# Fitting a nanobody to a sheet and its surrounding loops

The site on this DUF5655 domain-containing protein poses a mixed chemical problem. Its strands offer small and nonpolar residues, while the loops around them carry tyrosines, polar groups and charges. A binder has to cover the greasy parts while compensating any polar group that it pulls away from water.

Here the binder is a 116-residue nanobody. Every structure and outcome is computed, and none comes from a laboratory measurement.

Target sequence: MTDDELLFFDSMPQMLPIYEAFCQGLADRGLAFTAKVSRTQISLRNRYVFAAVSLPWRKVKGWPEEYLLVSLGLSYHKESPRVAVATEPYPNRWTHHILLTTSKEVDAELLDWTEEAYRFALIK

Starting nanobody: QLQLVESGGGLVQAGGSLRLSCTASGSVDTQGWFRQGPGKEREFVAVIKVSDASTYYVDSVKGRFTISRDNAKNTLYLQMNSLKSEDTAVYYCAASEQPFSRMAYWGKGTRVTVSS

Structure prediction before any mutation:
């Protein structure tokens, strides 16, 4: 965990364990990546950016006050009650937003979806 | 407030070429081109991500259009070759400040007319 990654969570340090679990889950699957910290998100990249995490920026009706937002890029619309928002900003490119409130939600399903996005980024 | 200024539009005969430019006033991560033809809805043309240089095109322009950036000038380009009458549209530059974010910033557009 870099100093920049730690500083990203200064405003909501209770979300850091969720991010750590997410990164450890990817590492446990042998998925090598680099993290780039910006003011508003941490992006994860192999050849290309395959995922990003962010903290609440504004209030959204129906969303919890505190969460880690995981964003995944796929070529299709993955349907699941866990996907809070999915958008297709351009054809065959779907962004999926998943809200995590506990580290236990970093489970095999989420990691499977993230690995799918990881593999998609390698070939796109 | 991030501002995007397009230029390079004009009148060109079918089969011809044009190069569009879009200068951004601040930091961007994802930039793209959208277009709106007469009486039609706005449609996606091409996108580039600054962070990894990946590109993506709508099928109808693949092989004819090339999106690129000059990072030193903070300028997005669209090279349009083999233009067809159906390419006639107002072309808009769009941007987002980070990956996986919506295209929140839009230019005023530059008009391209392809005559047959």
């Amino acid at each position: 965990m870099t100093d920049d990654e730690l500083l990203f969570f200064d405003s909501m340090p209770q979300m850091l364990p969720i991010y750590e679990a997410f990164c450890q889950g990817l590492a446990d699957r042998g998925l090598a990546f680099t993290a780039k910290v910006s003011r508003t998100q941490i992006s994860l990249r192999n050849r290309y950016v395959f995922a990003a995490v962010s903290l609440p920026w504004r209030k959204v009706k129906g969303w919890p006050e505190e969460y880690l937002l995981v964003s995944l890029g796929l070529s299709y619309h993955k349907e699941s009650p866990r996907v809070a928002v999915a958008t297709e900003p351009y054809p065959n490119r779907w962004t999926h937003h998943i809200l995590l409130t506990t580290s236990k939600e970093v489970d095999a399903e989420l990691l499977d979806w993230t690995e799918e996005a990881y593999r998609f980024a390698l070939i796109k | 407030q991030l501002q995007l200024v397009e230029s390079g539009g004009g009148l060109v005969q079918a089969g011809g070429s044009l190069r569009l430019s879009c200068t951004a006033s601040g930091s961007v991560d994802t930039q793209g081109w959208f277009r709106q033809g007469p009486g039609k809805e706005r449609e996606f043309v091409a996108v580039i991500k600054v962070s990894d240089a990946s590109t993506y095109y709508v099928d109808s322009v693949k092989g004819r259009f090339t999106i690129s950036r000059d990072n030193a000038k903070n300028t997005l380009y669209l090279q349009m070759n083999s233009l067809k009458s159906e390419d006639t549209a107002v072309y808009y530059c769009a941007a987002s400040e980070q990956p996986f974010s919506r295209m929140a910033y839009w230019g005023k557009g530059t008009r391209v007319t392809v005559s047959s």

Residues are numbered sequentially along each chain, not by an antibody scheme. In each trial a script mutates the template, meaning the best design so far, and the variant is ranked against it.

## The CDR3 loop and the target's Tyr90 patch

Trial 1 is Val47→Leu + Pro99→His. The binder's Val47 rests against target Tyr90, while Pro99, in the CDR3 loop, touches target Gln41 and forms a backbone hydrogen bond with it. Predicted binding goes down sharply. The variant has no reliable placement on the target, so its contacts are unknown. Leucine may crowd the tyrosine, or losing proline's ring may loosen the loop.

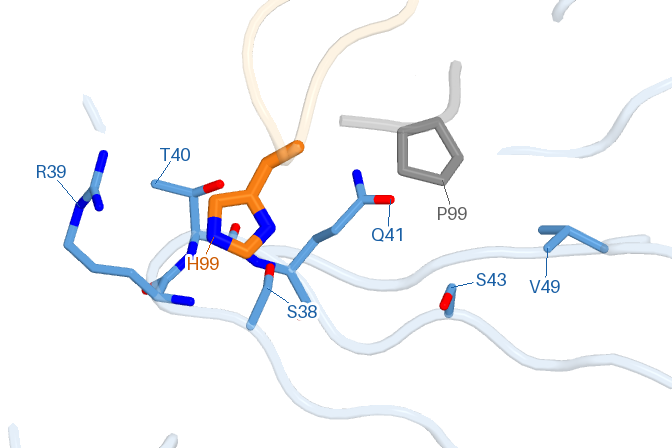
Pro99→His laid onto the template's pose near target Thr40, Gln41 and Val49, with the old side chain gray, the new one orange and target residues blue. Dashes in these pictures mark polar contacts in a single prediction; some don't hold up in repeat predictions, and the text doesn't count them.

Trial 2 is Tyr56→Phe + Phe100→Tyr. Binder Tyr56 lies against target Tyr90, Pro91 and Arg93 and hydrogen-bonds to the Pro91 backbone. Binder Phe100 sits on the target's sheet, against Val49 through Ala52, Ser71, Gly73 and Thr95. With this pair, the binder is predicted to hold the target far less firmly, and no convincing complex forms. One ring loses a bonding hydroxyl and the other gains a hydroxyl that may be hard to bury. Either could be costly.

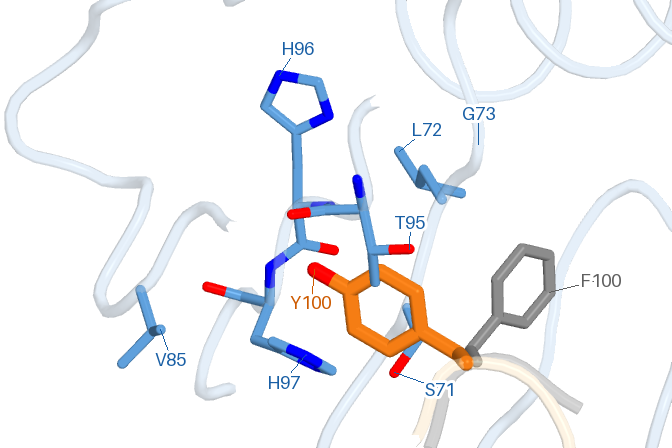
Phe100→Tyr laid onto the template's pose, with target Ser71, Gly73, Thr95 and His97.

Trial 3, Val47→Trp + Phe100→Tyr, enlarges the side chain touching target Tyr90 and again alters the ring on the sheet. This binder is a much weaker predicted hit than the template, and its position is uncertain. The shared tyrosine is a suspect, although tryptophan could also be too bulky for a valine's place.

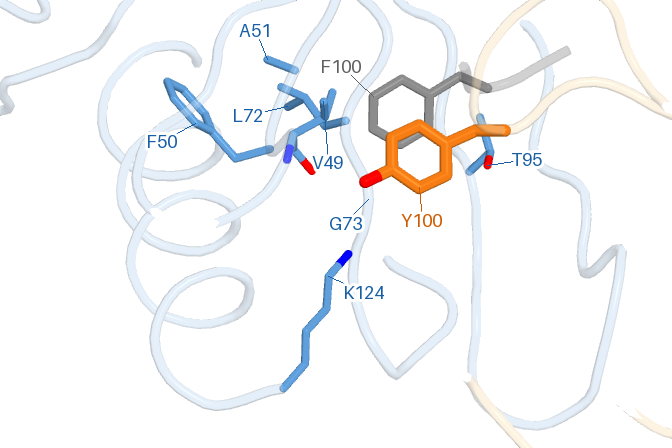
Phe100→Tyr overlaid on the template's pose, among target Val49, Phe50, Ala51 and Gly73.

Trial 4 is Pro99→Arg + Phe100→Tyr, changing the neighbors that meet target Gln41 and the sheet. The computed verdict on binding is strongly unfavorable, with no dependable arrangement of the two chains. Arginine brings flexibility and charge where there was a rigid ring, so the tyrosine cannot be blamed alone.

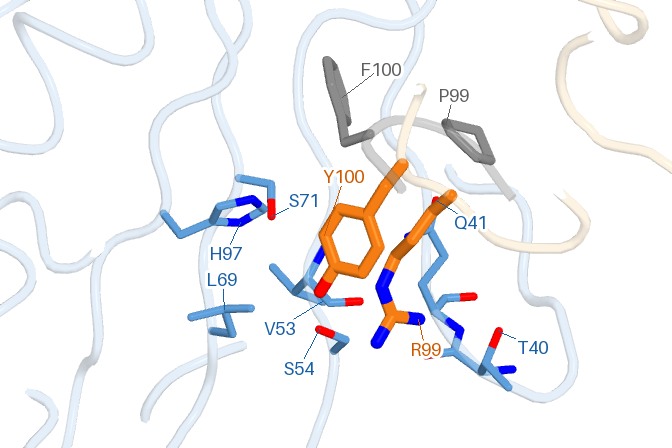
Pro99→Arg + Phe100→Tyr laid onto the template's pose, near target Thr40, Gln41, Ser71 and His97.

## The basic rim and the face of the sheet

Trial 5 is Ser54→Lys, in the binder's CDR2 loop, where the serine touches target Tyr48. The mutation is expected to leave the nanobody far less able to bind. No trustworthy pose emerges, but charge repulsion is a reasonable inference: the target's Arg47, Arg93 and Lys124 make this rim positive already.

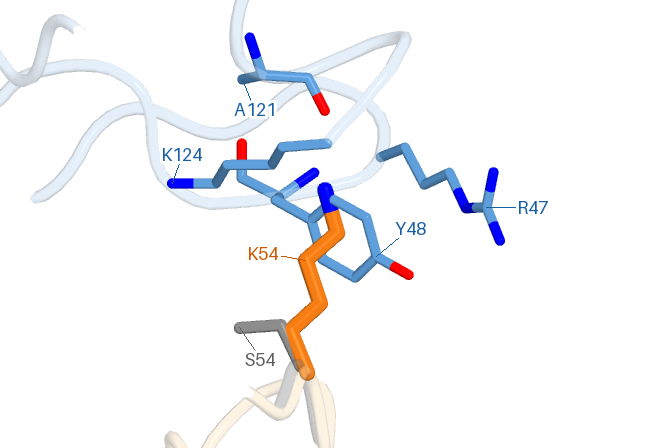
Ser54→Lys overlaid on the template's pose, beside target Arg47, Tyr48 and Lys124.

Trial 6, Phe100→Thr, replaces the ring that spans the target's sheet from Val49 to Thr95. Modelled binding drops steeply, and the nanobody finds no clear seat. This mutation stands alone, so the loss belongs to position 100. A short, polar threonine probably cannot cover the surface that phenylalanine does.

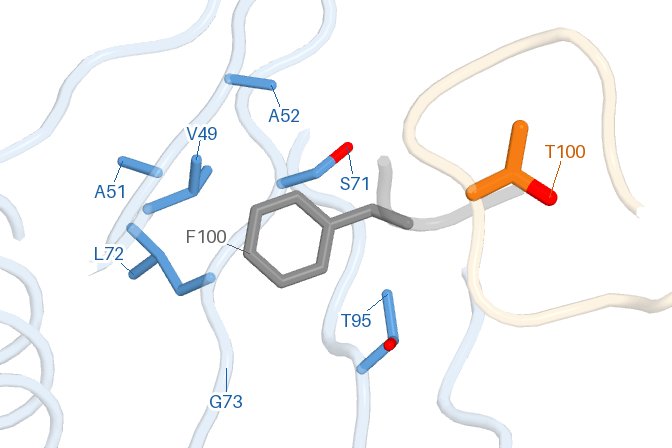
Phe100→Thr laid onto the template's pose, with target Val49, Ala51, Ser71, Gly73 and Thr95.

Trial 7 is Ser54→Tyr, again at the serine beside target Tyr48. With it, the binder is predicted to grip more firmly. The new ring keeps the Tyr48 contact, reaches target Lys124 and hydrogen-bonds to target Arg93. Binder Asp52 also gains contact with target Arg45, though binder Tyr56 loses its bond to the Pro91 backbone. Tyrosine seems to supply reach without lysine's positive charge, and this variant becomes the template.

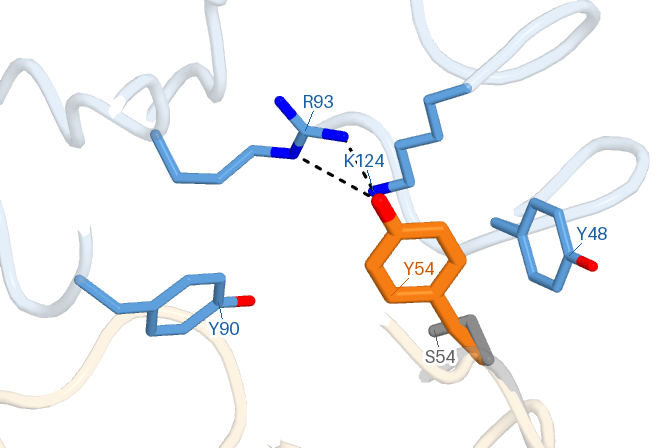
Ser54→Tyr with target Tyr48, Tyr90, Arg93 and Lys124.

Trial 8 is Lys49→Arg, at a binder lysine lying close to the like charge of target Lys124. The result is a weaker predicted hit, so the template keeps its lysine. Arginine sits near the same positive charge, and the contacts do not explain the difference.

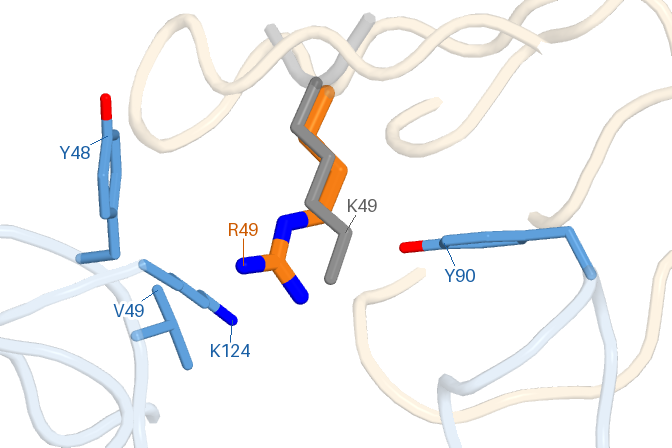
Lys49→Arg with target Tyr48, Val49, Tyr90 and Lys124.

Trial 9 is Tyr54→Glu + Met103→Val. Binder Tyr54 engages target Tyr48, Arg93 and Lys124, whereas Met103 has no consistent partner. The computed call on binding is favorable, and both mutations enter the template. Glu54 still lies against Tyr48 and Lys124, and forms salt bridges with Arg93 and Lys124. Val103 meets target Trp57.

Elsewhere, binder Tyr56 regains its hydrogen bond, Pro99 reaches target Val49 and Arg102 reaches target Trp63, while Phe100 loses target Ala52. Charge pairing is an appealing explanation, given how lysine fares at 54, but the valine may contribute too.

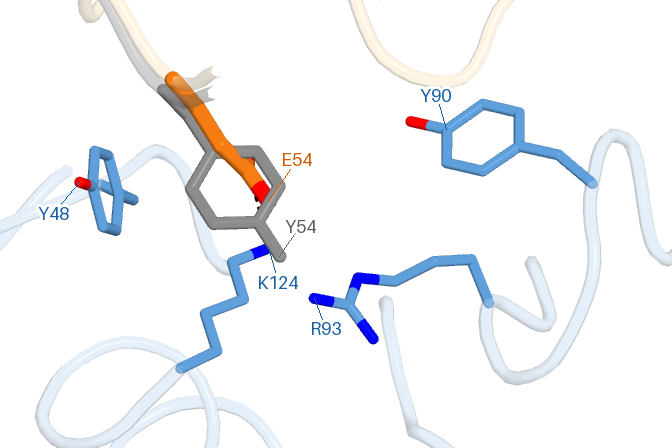
Tyr54→Glu with target Tyr48, Tyr90, Arg93 and Lys124.

## Around the target's Arg45, Gln41 and Pro89

Trial 10 is Ser51→Thr + Tyr56→Gly. Binder Ser51 makes a backbone hydrogen bond with target Arg45, and Tyr56 leans on target Tyr90 and Arg93 while bonding to the Pro91 backbone. The variant is expected to be much less able to bind. Thr51 only grazes Arg45, and Gly56 makes no lasting contact. Binder Asp52 loses both its Arg45 contact and its bond to the target's Val49 backbone, although binder Lys49 gains a hydrogen bond to target Tyr90. The CDR2 region appears to loosen broadly, through either mutation or both.

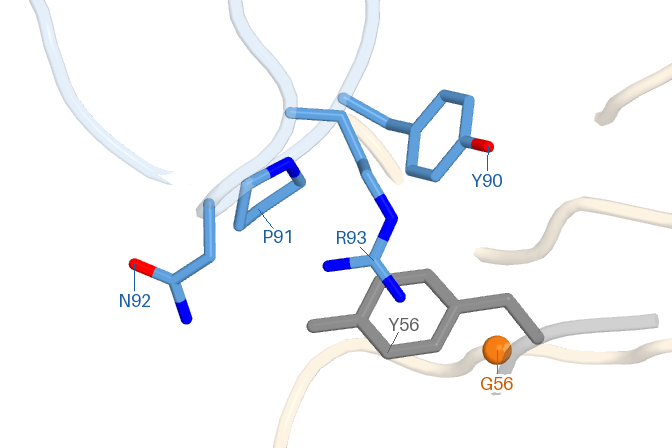
Tyr56→Gly with target Tyr90, Pro91, Asn92 and Arg93.

Trial 11 is Gln98→Arg + Phe100→Tyr. In the current template, Gln98 hydrogen-bonds to target Ser38 and touches target Gln41, and Phe100 covers the sheet. Predicted binding falls a long way, leaving no credible pose. Tyr100 has now fared badly with several different partners, which suggests that the sheet accommodates its hydroxyl poorly, though it has not been tested alone.

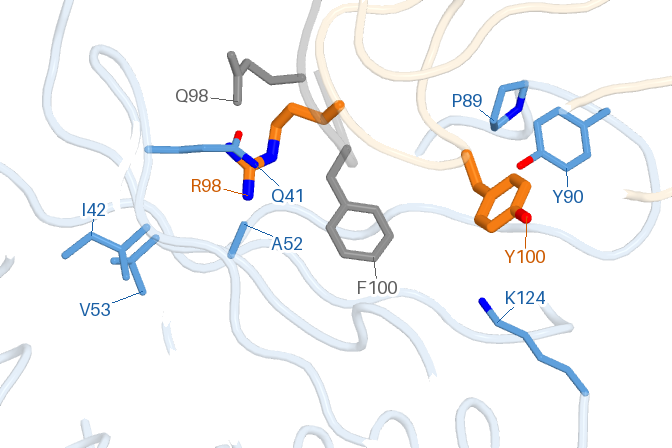
Gln98→Arg + Phe100→Tyr laid onto the template's pose, with target Gln41, Ala52 and Tyr90.

Trial 12 is Lys49→Arg + Ser51→Met, changing the binder lysine near target Lys124 and the serine bonded to target Arg45. With these, the modelled binder holds on more tightly, and both are carried forward. Met51 keeps the backbone bond and stretches across target Lys36, Ser43 and Val49. Arg49 also touches that valine, while staying near Lys124. Binder Phe34 picks up target Tyr90 and Phe100 recovers target Ala52, but Glu54 loses its bridge to target Arg93, and Arg102 leaves target Trp63 and His97.

Methionine's extra packing is the likelier source of the gain, since arginine alone ranks lower in trial 8. That trial uses a different template, however, so the credit remains uncertain.

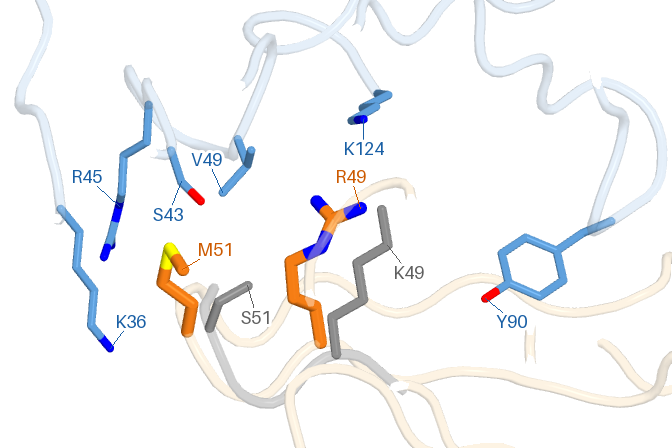
Lys49→Arg + Ser51→Met with target Lys36, Ser43, Arg45, Val49 and Lys124.

Trial 13 is Ser96→Gly + Val103→Met, at CDR3 positions that have no stable target contact in this template. The variant is a stronger predicted hit and becomes the template. Gly96 still has no steady partner, and the restored Met103 merely brushes target Pro89. Farther away, Glu54 regains its bridge to target Arg93, Asp52 touches target Val49, and Arg49 trades packing on that valine for a bond to its backbone. Binder Phe34 loses target Tyr90. The mutated residues' own contacts do not account for the gain; perhaps the loop settles differently.

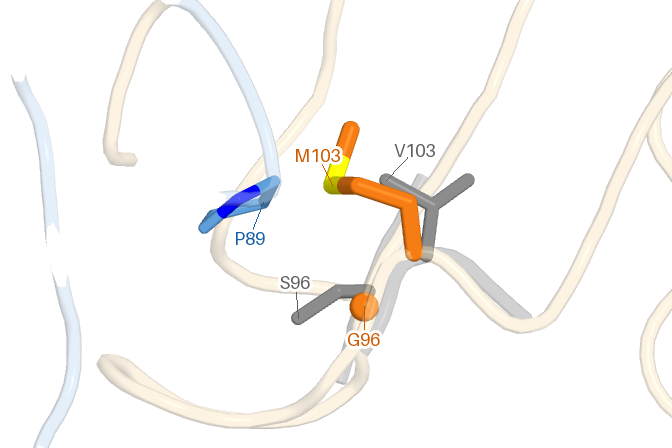
Ser96→Gly + Val103→Met with target Pro89.

## The backbone of the target's Val49

Trial 14 is Arg49→Met + Pro99→Asp. Binder Arg49 bonds to the target's Val49 backbone near Lys124, while Pro99 rests on that valine and keeps its backbone bond with target Gln41. The prediction for binding is heavily unfavorable, with no well-defined complex. Any relief from removing a positive charge seems outweighed, whether by the loss of arginine's hydrogen bond or by placing an acid beside the valine.

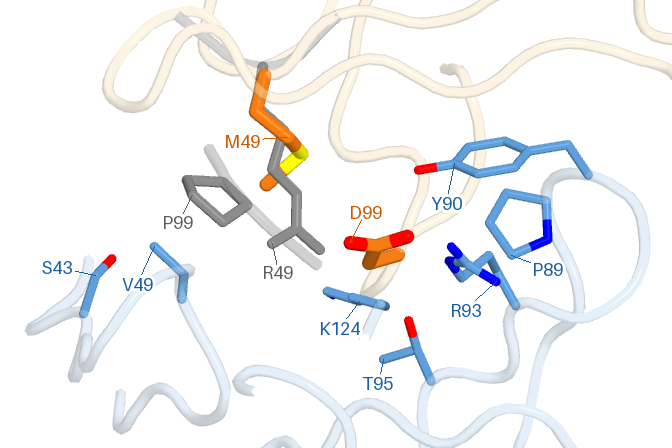
Arg49→Met + Pro99→Asp overlaid on the template's pose, with target Ser43, Val49, Tyr90 and Lys124.

Trial 15 is Asp52→Tyr + Gln98→His. Binder Asp52 nestles among target Arg45, Tyr48 and Val49, bonding to the valine's backbone, and Gln98 meets target Ser38 and Gln41. The pair is predicted to leave the binder far less capable of binding, and its placement is unresolved. A bulky ring may fit badly where a small acid sits among basic residues, and histidine may not reproduce glutamine's hydrogen bond.

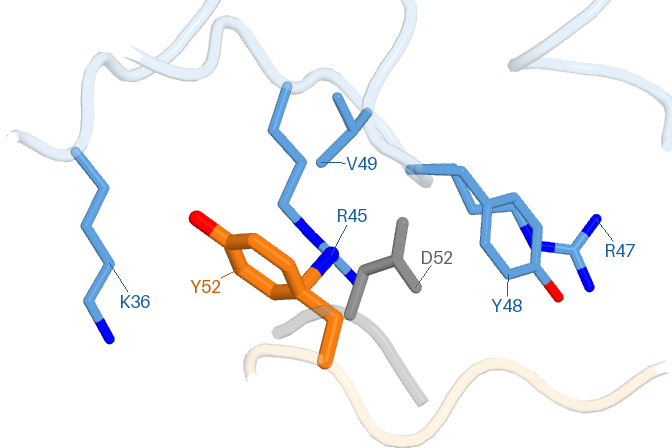
Asp52→Tyr with target Lys36, Arg45, Arg47, Tyr48 and Val49.

Trial 16 is Arg49→Glu + Glu54→Ala. Binder Arg49 bonds to the target's Val49 backbone, and Glu54 touches target Tyr48 while pairing with Arg93 and Lys124. Computed binding goes far down, with no reliable pose to inspect. An acid at 49 might seem a good match for Lys124, but it apparently cannot make up for removing both arginine's hydrogen-bond donors and the salt bridges at 54.

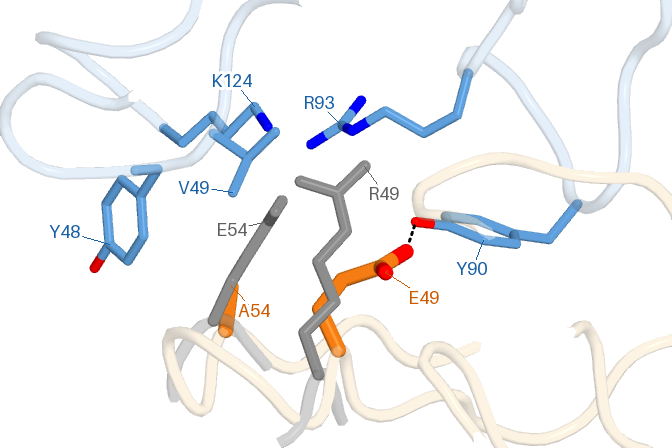
Arg49→Glu + Glu54→Ala with target Tyr48, Val49, Arg93 and Lys124.

## What this target wants

The best design of the series is the template from trial 13. It differs from the start by Lys49→Arg + Ser51→Met + Ser54→Glu + Ser96→Gly, ranks far above it, and has a confidently predicted interface.

Final nanobody: QLQLVESGGGLVQAGGSLRLSCTASGSVDTQGWFRQGPGKEREFVAVIRVMDAETYYVDSVKGRFTISRDNAKNTLYLQMNSLKSEDTAVYYCAAGEQPFSRMAYWGKGTRVTVSS

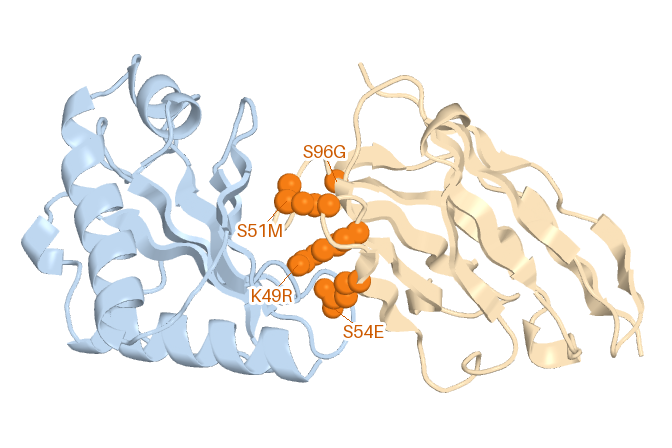
The whole final complex, with the target pale blue, the binder pale orange and side chains that differ from the start as orange spheres.

The predictions favor a nonpolar ring on the target's sheet, supplied by binder Phe100, with Pro99 and Gln98 holding the loop around target Gln41. They favor keeping binder Phe44, Val47 and Tyr56 against the target's Tyr90 patch. At the basic rim, binder position 54 does best with a side chain that can reach and accept hydrogen bonds, with glutamate in the top design, while Asp52 bonds to the target's backbone. A long, flexible methionine at 51 is favored together with Arg49, and Gly96 together with Met103.

The clearest things to avoid are a positive charge at 54 and a small polar residue at 100. The predictions also argue against tyrosine at 100 and against replacing Val47, Asp52, Tyr56, Gln98 or Pro99, though that evidence comes only from paired mutations.